# Side-chain replacements in an antibody Fv directed at a PqqD family chaperone

Target, a PqqD family peptide modification chaperone from a Candidatus Aenigmatarchaeota archaeon: MLENKKPLLAKNLKIIEYVGILYATFDGERIWEIDRGTYAVMRMCDGKKTVKEIAKEIAEKIDSTVEDVLPTLERILTDLEKHKFITFL

Starting antibody Fv: VH: EVQLVESGGGLVQPGGSLRLSCAASGFTFSSSEMHWVRQAPGKGLEWVAGINPGDGDTYYADSVKGRFTISADTSKNTAYLQMNSLRAEDTAVYYCARAATIENGEFAYWGQGTLVTVSS VL: DIQMTQSPSSLSASVGDRVTITCRASQDIDIHLAWYQQKPGKAPKLLISWVIFLRSGVPSRFSGSGSGTDFTLTISSLQPEDFATYYCQQDYSLPLTFGQGTKVEIK

A model of the two together, with the target as the first chain:
Amino acid sequence: MLENKKPLLAKNLKIIEYVGILYATFDGERIWEIDRGTYAVMRMCDGKKTVKEIAKEIAEKIDSTVEDVLPTLERILTDLEKHKFITFL
Amino acid sequence: EVQLVESGGGLVQPGGSLRLSCAASGFTFSSSEMHWVRQAPGKGLEWVAGINPGDGDTYYADSVKGRFTISADTSKNTAYLQMNSLRAEDTAVYYCARAATIENGEFAYWGQGTLVTVSS
Amino acid sequence: DIQMTQSPSSLSASVGDRVTITCRASQDIDIHLAWYQQKPGKAPKLLISWVIFLRSGVPSRFSGSGSGTDFTLTISSLQPEDFATYYCQQDYSLPLTFGQGTKVEIK
Repeated sequence: MLENKKPLLAKNLKIIEYVGILYATFDGERIWEIDRGTYAVMRMCDGKKTVKEIAKEIAEKIDSTVEDVLPTLERILTDLEKHKFITFL
Repeated sequence: EVQLVESGGGLVQPGGSLRLSCAASGFTFSSSEMHWVRQAPGKGLEWVAGINPGDGDTYYADSVKGRFTISADTSKNTAYLQMNSLRAEDTAVYYCARAATIENGEFAYWGQGTLVTVSS
Repeated sequence: DIQMTQSPSSLSASVGDRVTITCRASQDIDIHLAWYQQKPGKAPKLLISWVIFLRSGVPSRFSGSGSGTDFTLTISSLQPEDFATYYCQQDYSLPLTFGQGTKVEIK
């Protein structure tokens, strides 16, 4: 179950802000635009919290439930892993 | 189940006063922020005032500051909006809403609204 | 005060269309952006919190994204029940402010 895995942000990923837009890059040549919501999730990926624990923190902040937050969170994390921006421990 | 029910709207002359009530149920009233948001006919949403019933802190939009007073009675789970010195531009549907966070909030819960008409 | 500017003010679309609504904040508001749906005669309904998180019961065809000042709401395949007015709202600082609204109408 993805919710029990511990996402860890890639140590060599660089975040650059230009004209209010966030970009992620490993080498400065290929860049990807990152929305602020996704970036907030990335900052919670410390390799210590599970996906479920991250969902709980978000749910508490927005007055929602883990059940309602998990689908969006898991979609984001799956996409981030596909781009190698995170790994699951 | 969270419920918010507004009452107290009606027709009033310019310079008059009304008191709106928002009866709340289904949550811990003292740990939530309560807000009033209004919508003039055919117009968008405008935040009016907020209160933290736990500590009594109150906040107002500039357009109503000095004329409106928000308050809460935790024993009745009710928020109030005392509106004085009413003007034609105060004509709107007034919604009470519960904030989603502990500070300024996104409003997950809204009442049905109560119409205030300020007209001669 | 933080001004929230929506575009377009209105749009016409057919069932099944992809609809995109934008919202610009007058300053960086980080992730403090919500989207609401409002149907005539009803209170607004919170759709999305913190730019991207769908609220309870909101269909997955709704999604959000944003760059700190520029935010979008997307409906991937418009349904008959989606004809409504949509508002963005910042909760970064007081006073809390809303965009002027975007009316989505059936073509």

The prefixes H: and L: mark the binder's heavy and light chains, target residues have no prefix, and numbering is sequential along each chain. All structures and outcomes described here were computed, and none was measured.

The site was largely helical. CDR-L2 laid L:W50, L:I52 and L:F53 on a hydrophobic patch that included I58, I62, V69 and I76. CDR-L1 met the helix bearing R36, A40 and R43, while H:R98 of CDR-H3 formed a salt bridge with the loop residue D63. Each variant was compared with its parent sequence, the best design up to that point.

## I to W at position L:31

In the variant with I to W at position L:31, predicted recognition of the target improved over the parent sequence. This CDR-L1 isoleucine had rested against R36 and A40. Tryptophan kept both contacts and reached R43, and L:W50 gained contact with A40. The broad indole ring probably covered more of the helix face. The replacement was carried forward.

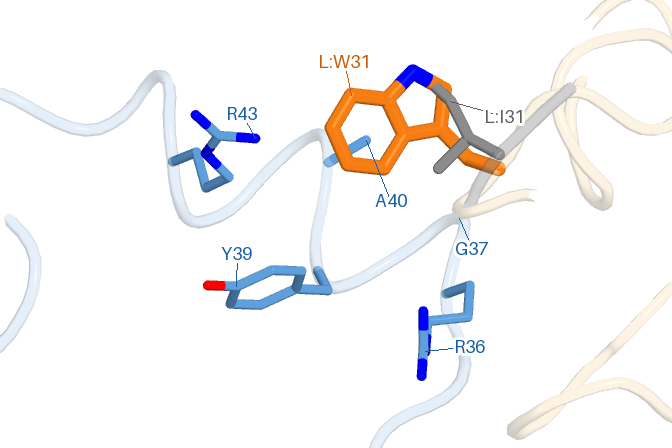
I to W at position L:31 beside R36, A40 and R43, with the old side chain gray, the new one orange and target residues blue. Here and below, any dashes link polar atoms that lie close in one sampled model; only those that persist from model to model count as bonds in the text.

## Y to E at position H:109 and F to E at position L:53

Following Y to E at position H:109 and F to E at position L:53, predicted affinity decreased sharply. L:F53 had nestled among V41, I58, V69, T72 and L73, whereas H:Y109 in CDR-H3 only grazed D63. The variant could not be placed reliably on the target and was dropped. A charge in the hydrophobic patch was a plausible cause, although the replacements were not separated.

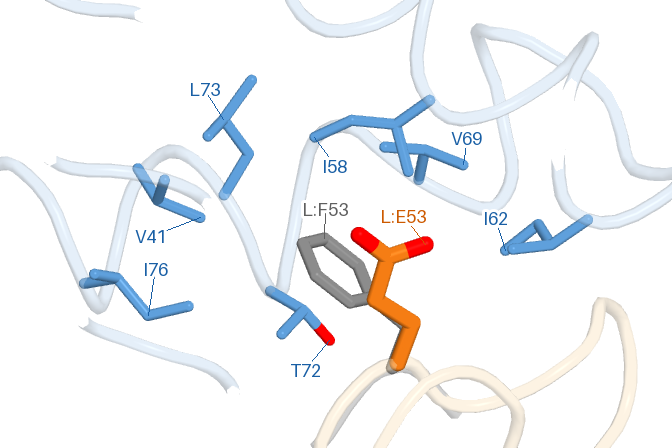
F to E at position L:53, overlaid on the parent's pose, among V41, I58, V69, T72 and L73.

## F to W at position L:53

With F to W at position L:53, affinity was expected to fall steeply. No dependable binding mode replaced the one in which phenylalanine lay among V41, I58, V69, T72 and L73. Tryptophan is also aromatic but bulkier, which suggested a pocket with little spare room. The parent sequence was retained.

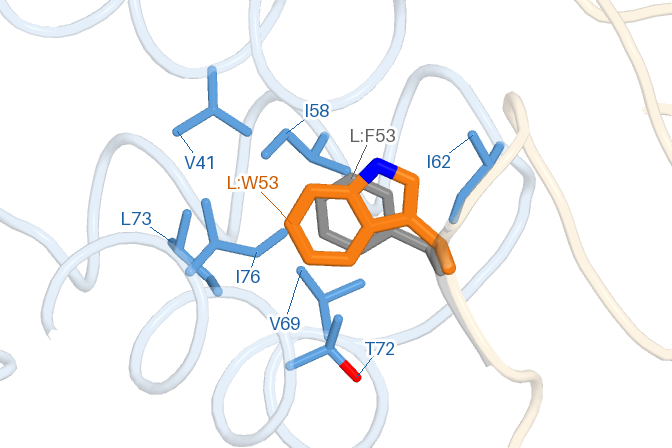
F to W at position L:53, surrounded by V41, I58, V69, T72 and L73.

## I to Y at position L:52

When the binder took on I to Y at position L:52, its modelled engagement was severely impaired. This CDR-L2 isoleucine had contacted G37 and I76, and the tyrosine variant had no well-defined pose. Glycine lets a partner approach a helix closely, perhaps too closely for a long phenolic ring. Isoleucine was kept.

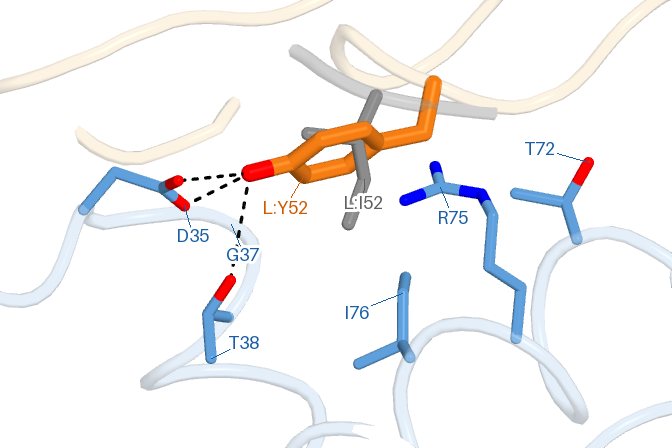
I to Y at position L:52, near G37, T38, R75 and I76.

## D to N at position H:57

There was reason to expect that D to N at position H:57 made binding much stronger. Neither residue at this CDR-H2 position held a steady contact with the target. Elsewhere, L:G68 gained a backbone hydrogen bond to R36, and L:F71 came against the same arginine. The replacement removed a negative charge, but the contacts did not explain how it acted from a distance. This variant became the parent sequence.

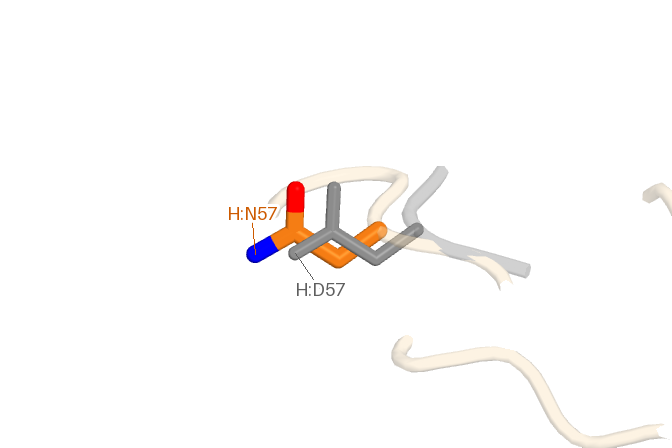
D to N at position H:57, with no target residue close enough to be drawn.

## E to I at position H:106

In the variant with E to I at position H:106, predicted recognition was far poorer than in the parent sequence. The CDR-H3 glutamate had only skimmed I62. Isoleucine packed against it, as did L:F53, and L:S56 gained a hydrogen bond to D68. However, L:S67 lost its hydrogen bond to E33, and L:G68 and L:F71 released R36. The local gain may have cost more along the framework edge, and the variant was discarded.

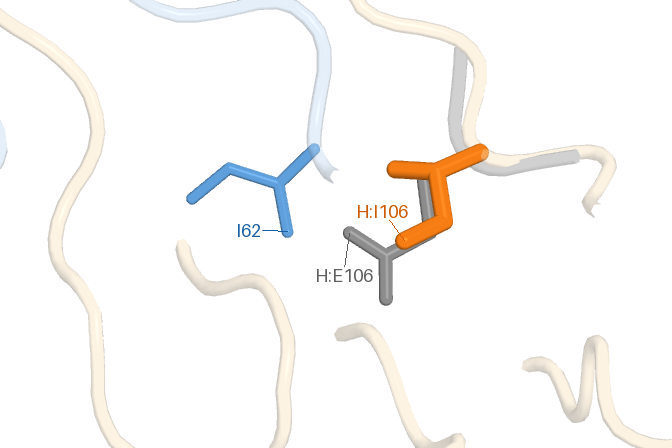
E to I at position H:106, next to I62.

## W to D at position L:31 and F to S at position L:53

Computed affinity decreased greatly after W to D at position L:31 and F to S at position L:53. The tryptophan had covered Y39, A40 and R43, and the phenylalanine had filled the hydrophobic pocket. No credible complex emerged with the small polar residues. Lost nonpolar surface was the likely cause, with each position's share unknown. Neither replacement was kept.

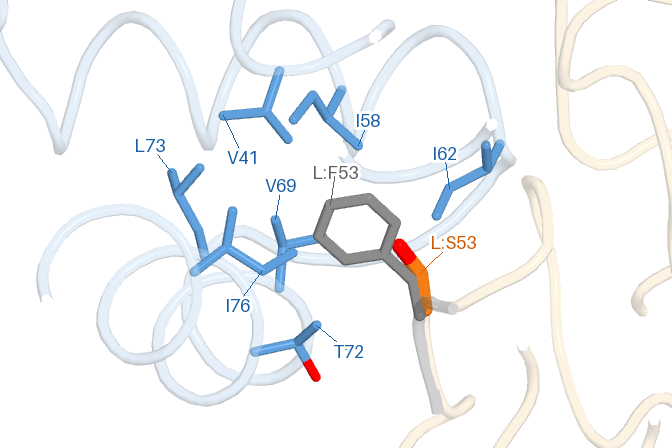
F to S at position L:53, overlaid on the parent's pose, with V41, I58, V69, T72 and L73.

## E to G at position H:106 and S to L at position L:49

Given E to G at position H:106 and S to L at position L:49, affinity was predicted to drop markedly. The framework serine had sat against I62, which the glutamate touched only lightly. The variant's position on the target was uncertain. Leucine may have crowded I62, or glycine may have loosened CDR-H3. The parent sequence stood.

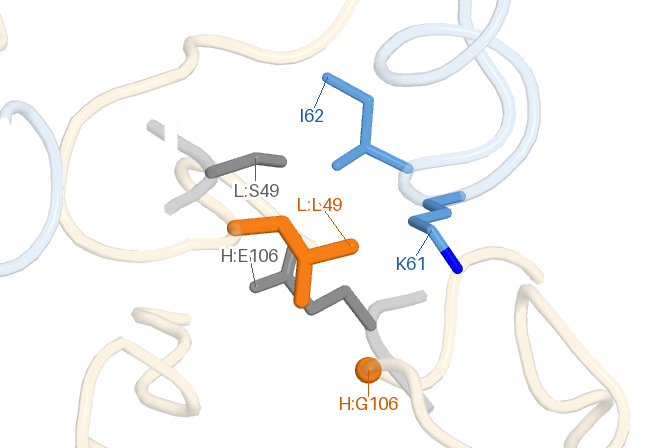
S to L at position L:49 and E to G at position H:106, beside K61 and I62.

## Y to R at position H:109 and F to M at position L:53

Once the binder carried Y to R at position H:109 and F to M at position L:53, its predicted engagement was badly impaired. The tyrosine had been marginal at D63, while the phenylalanine had occupied the pocket, and no reliable pose was found for the variant. Flexible methionine may have been a poor substitute for a flat ring, although the arginine could also have contributed. Both were set aside.

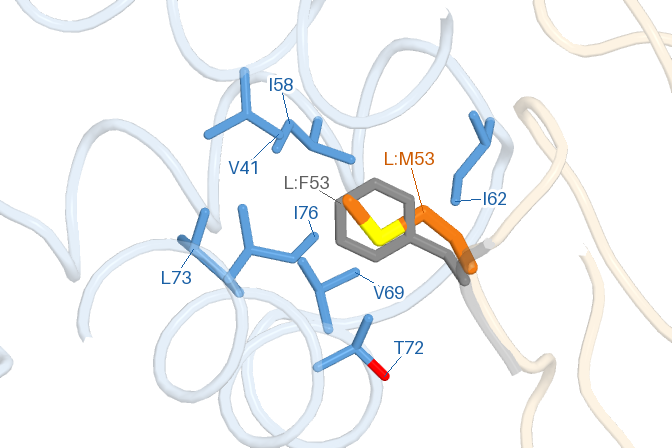
F to M at position L:53, facing V41, I58, V69, T72 and L73.

## A to Y at position H:108 and R to P at position L:55

A to Y at position H:108 with R to P at position L:55 was expected to make binding much weaker. In CDR-L2, L:R55 had hydrogen-bonded to the backbone of I62 and D63 and leaned on S64, while H:A108 in CDR-H3 scarcely reached D63. Proline cannot donate such bonds, which may explain why no convincing complex was obtained, though the tyrosine's effect was not isolated. The pair was dropped.

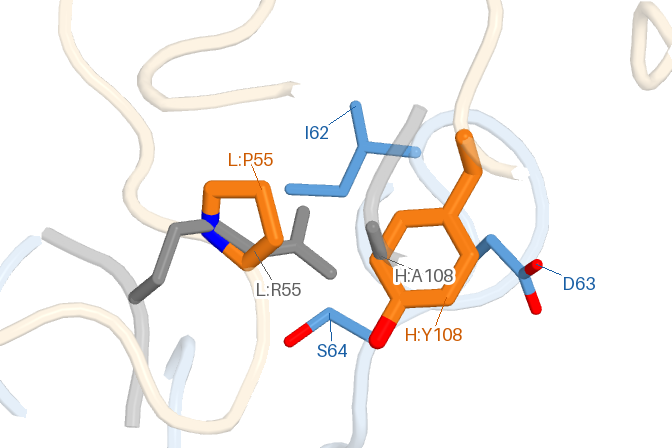
R to P at position L:55 and A to Y at position H:108, near I62, D63 and S64.

## M to I at position H:34 and W to I at position L:31

In the variant with M to I at position H:34 and W to I at position L:31, modelled recognition was much poorer. Position H:34 in CDR-H1 had no lasting target contact in either form. The restored L:I31 touched R36 and A40 but gave up Y39 and R43. Although L:F53 gained I62, L:W50 lost A40, L:V51 lost G37, and L:G66 lost its backbone hydrogen bond to D35. This pointed to the missing tryptophan without excluding H:34. The parent sequence was unchanged.

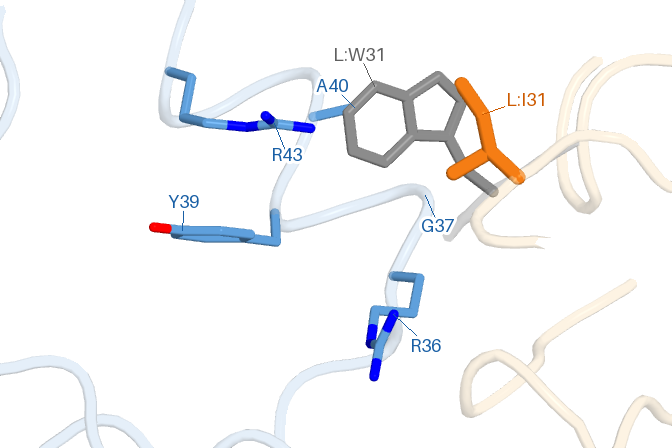
W to I at position L:31, alongside R36, Y39, A40 and R43.

## R to K at position H:98 and A to Y at position H:108

Following R to K at position H:98 and A to Y at position H:108, predicted affinity decreased. Lysine preserved the salt bridge with D63, whereas tyrosine made no steady contact where alanine had brushed that residue. L:S67 traded its hydrogen bond to E33 for contact with I21, L:W31 lost Y39, and L:G68 lost its bond to R36. The binder may have shifted on the target, and the variant was not kept.

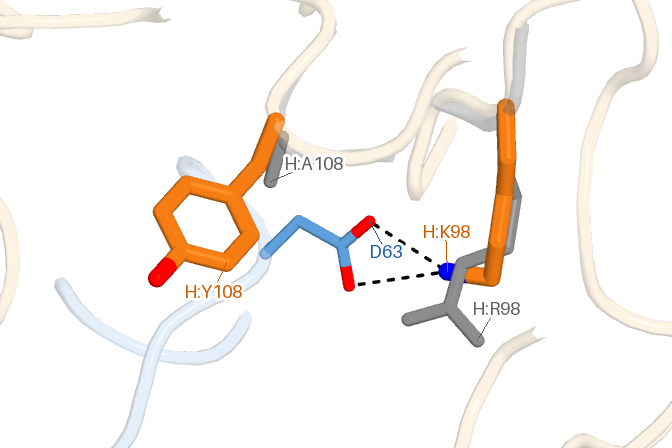
R to K at position H:98 and A to Y at position H:108, with D63.

## A to N at position H:99

With A to N at position H:99, affinity was expected to decline steeply. Both side chains at this CDR-H3 position only grazed D63. L:W31 moved from Y39 to R36, L:S67 met I21, and the hydrogen bonds from L:S67 to E33 and L:G68 to R36 disappeared. The larger polar residue may have disturbed the loop, but its own contacts did not explain so large a loss. Alanine was retained.

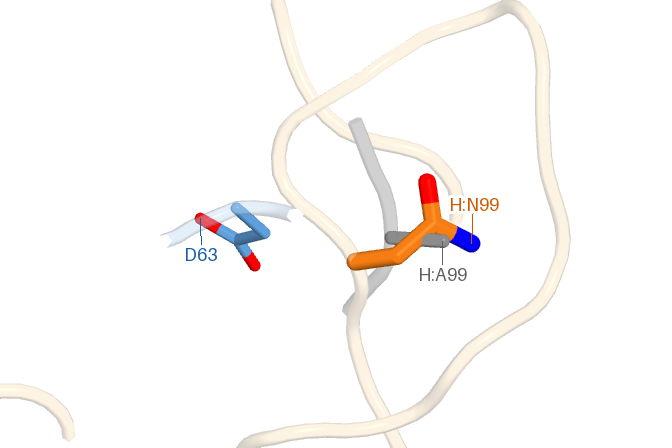
A to N at position H:99, near D63.

## R to K at position H:98 and L to P at position L:54

When the binder took on R to K at position H:98 and L to P at position L:54, its predicted engagement was enhanced. Lysine again paired with D63. The leucine had made only glancing contact with D68 and T72, whereas proline settled against T72 and may have stiffened CDR-L2 beside L:F53. Neither replacement was tested alone, so neither could be credited separately. Both entered the parent sequence.

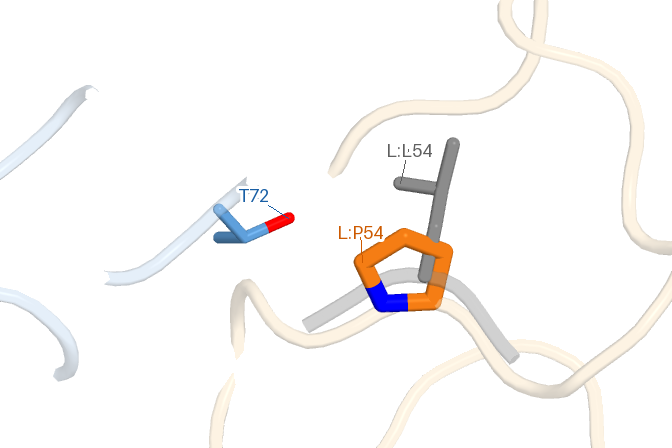
L to P at position L:54, beside T72.

## W to V at position L:31

There was reason to expect that W to V at position L:31 made binding far weaker. Valine kept A40 but lost Y39 and R43. The contacts of L:W50 with A40, L:V51 with G37 and L:G66 with D35 also vanished. A new salt bridge from L:D30 to R43 and a backbone hydrogen bond between L:G68 and G20 apparently could not make up for the indole. Tryptophan stayed.

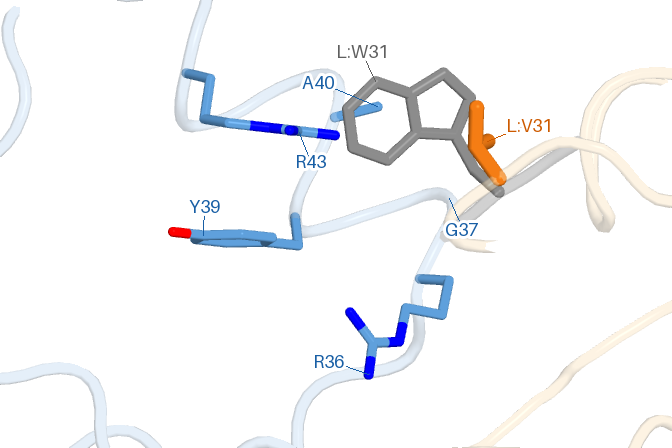
W to V at position L:31, with R36, Y39, A40 and R43.

## The final design and what the target favored

The best design overall: VH: EVQLVESGGGLVQPGGSLRLSCAASGFTFSSSEMHWVRQAPGKGLEWVAGINPGDGNTYYADSVKGRFTISADTSKNTAYLQMNSLRAEDTAVYYCAKAATIENGEFAYWGQGTLVTVSS VL: DIQMTQSPSSLSASVGDRVTITCRASQDIDWHLAWYQQKPGKAPKLLISWVIFPRSGVPSRFSGSGSGTDFTLTISSLQPEDFATYYCQQDYSLPLTFGQGTKVEIK

It combined I to W at position L:31, L to P at position L:54, D to N at position H:57 and R to K at position H:98. Its interface was modelled with confidence, and its predicted binding was far better than that of the starting design.

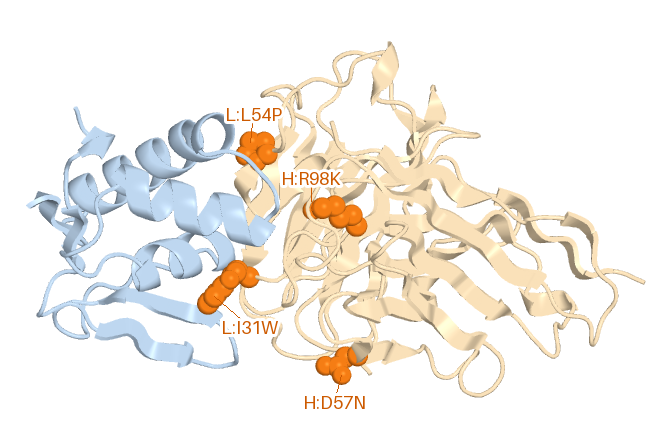
The whole final complex, with the target pale blue, the binder pale orange and side chains that differ from the start as orange spheres.

The predictions favored an interface carried mainly by the light chain. At its center were phenylalanine at L:53 in the hydrophobic pocket and isoleucine at L:52 against G37 and I76, flanked by L:W50. At L:31, tryptophan spanning Y39, A40 and R43 was preferred to smaller aliphatic residues. Polar contacts lined the edges: L:R55 on the backbone of I62 and D63, a positive side chain at H:98 opposite D63, CDR-L1 aspartates at R36, and hydrogen bonds from L:G66, L:S67 and L:G68 to E33, D35 and R36. Asparagine was favored at H:57, away from the interface, as was proline at L:54 together with lysine at H:98.

The predictions disfavored bulkier rings at L:52 and L:53, and every variant that replaced L:F53 fared much worse. They also argued against isoleucine at H:106, asparagine at H:99 and, on the evidence of paired replacements only, leucine at L:49, proline at L:55 and tyrosine at H:108. New local contacts did not improve predicted binding when the light-chain framework lost its hydrogen bonds to the target.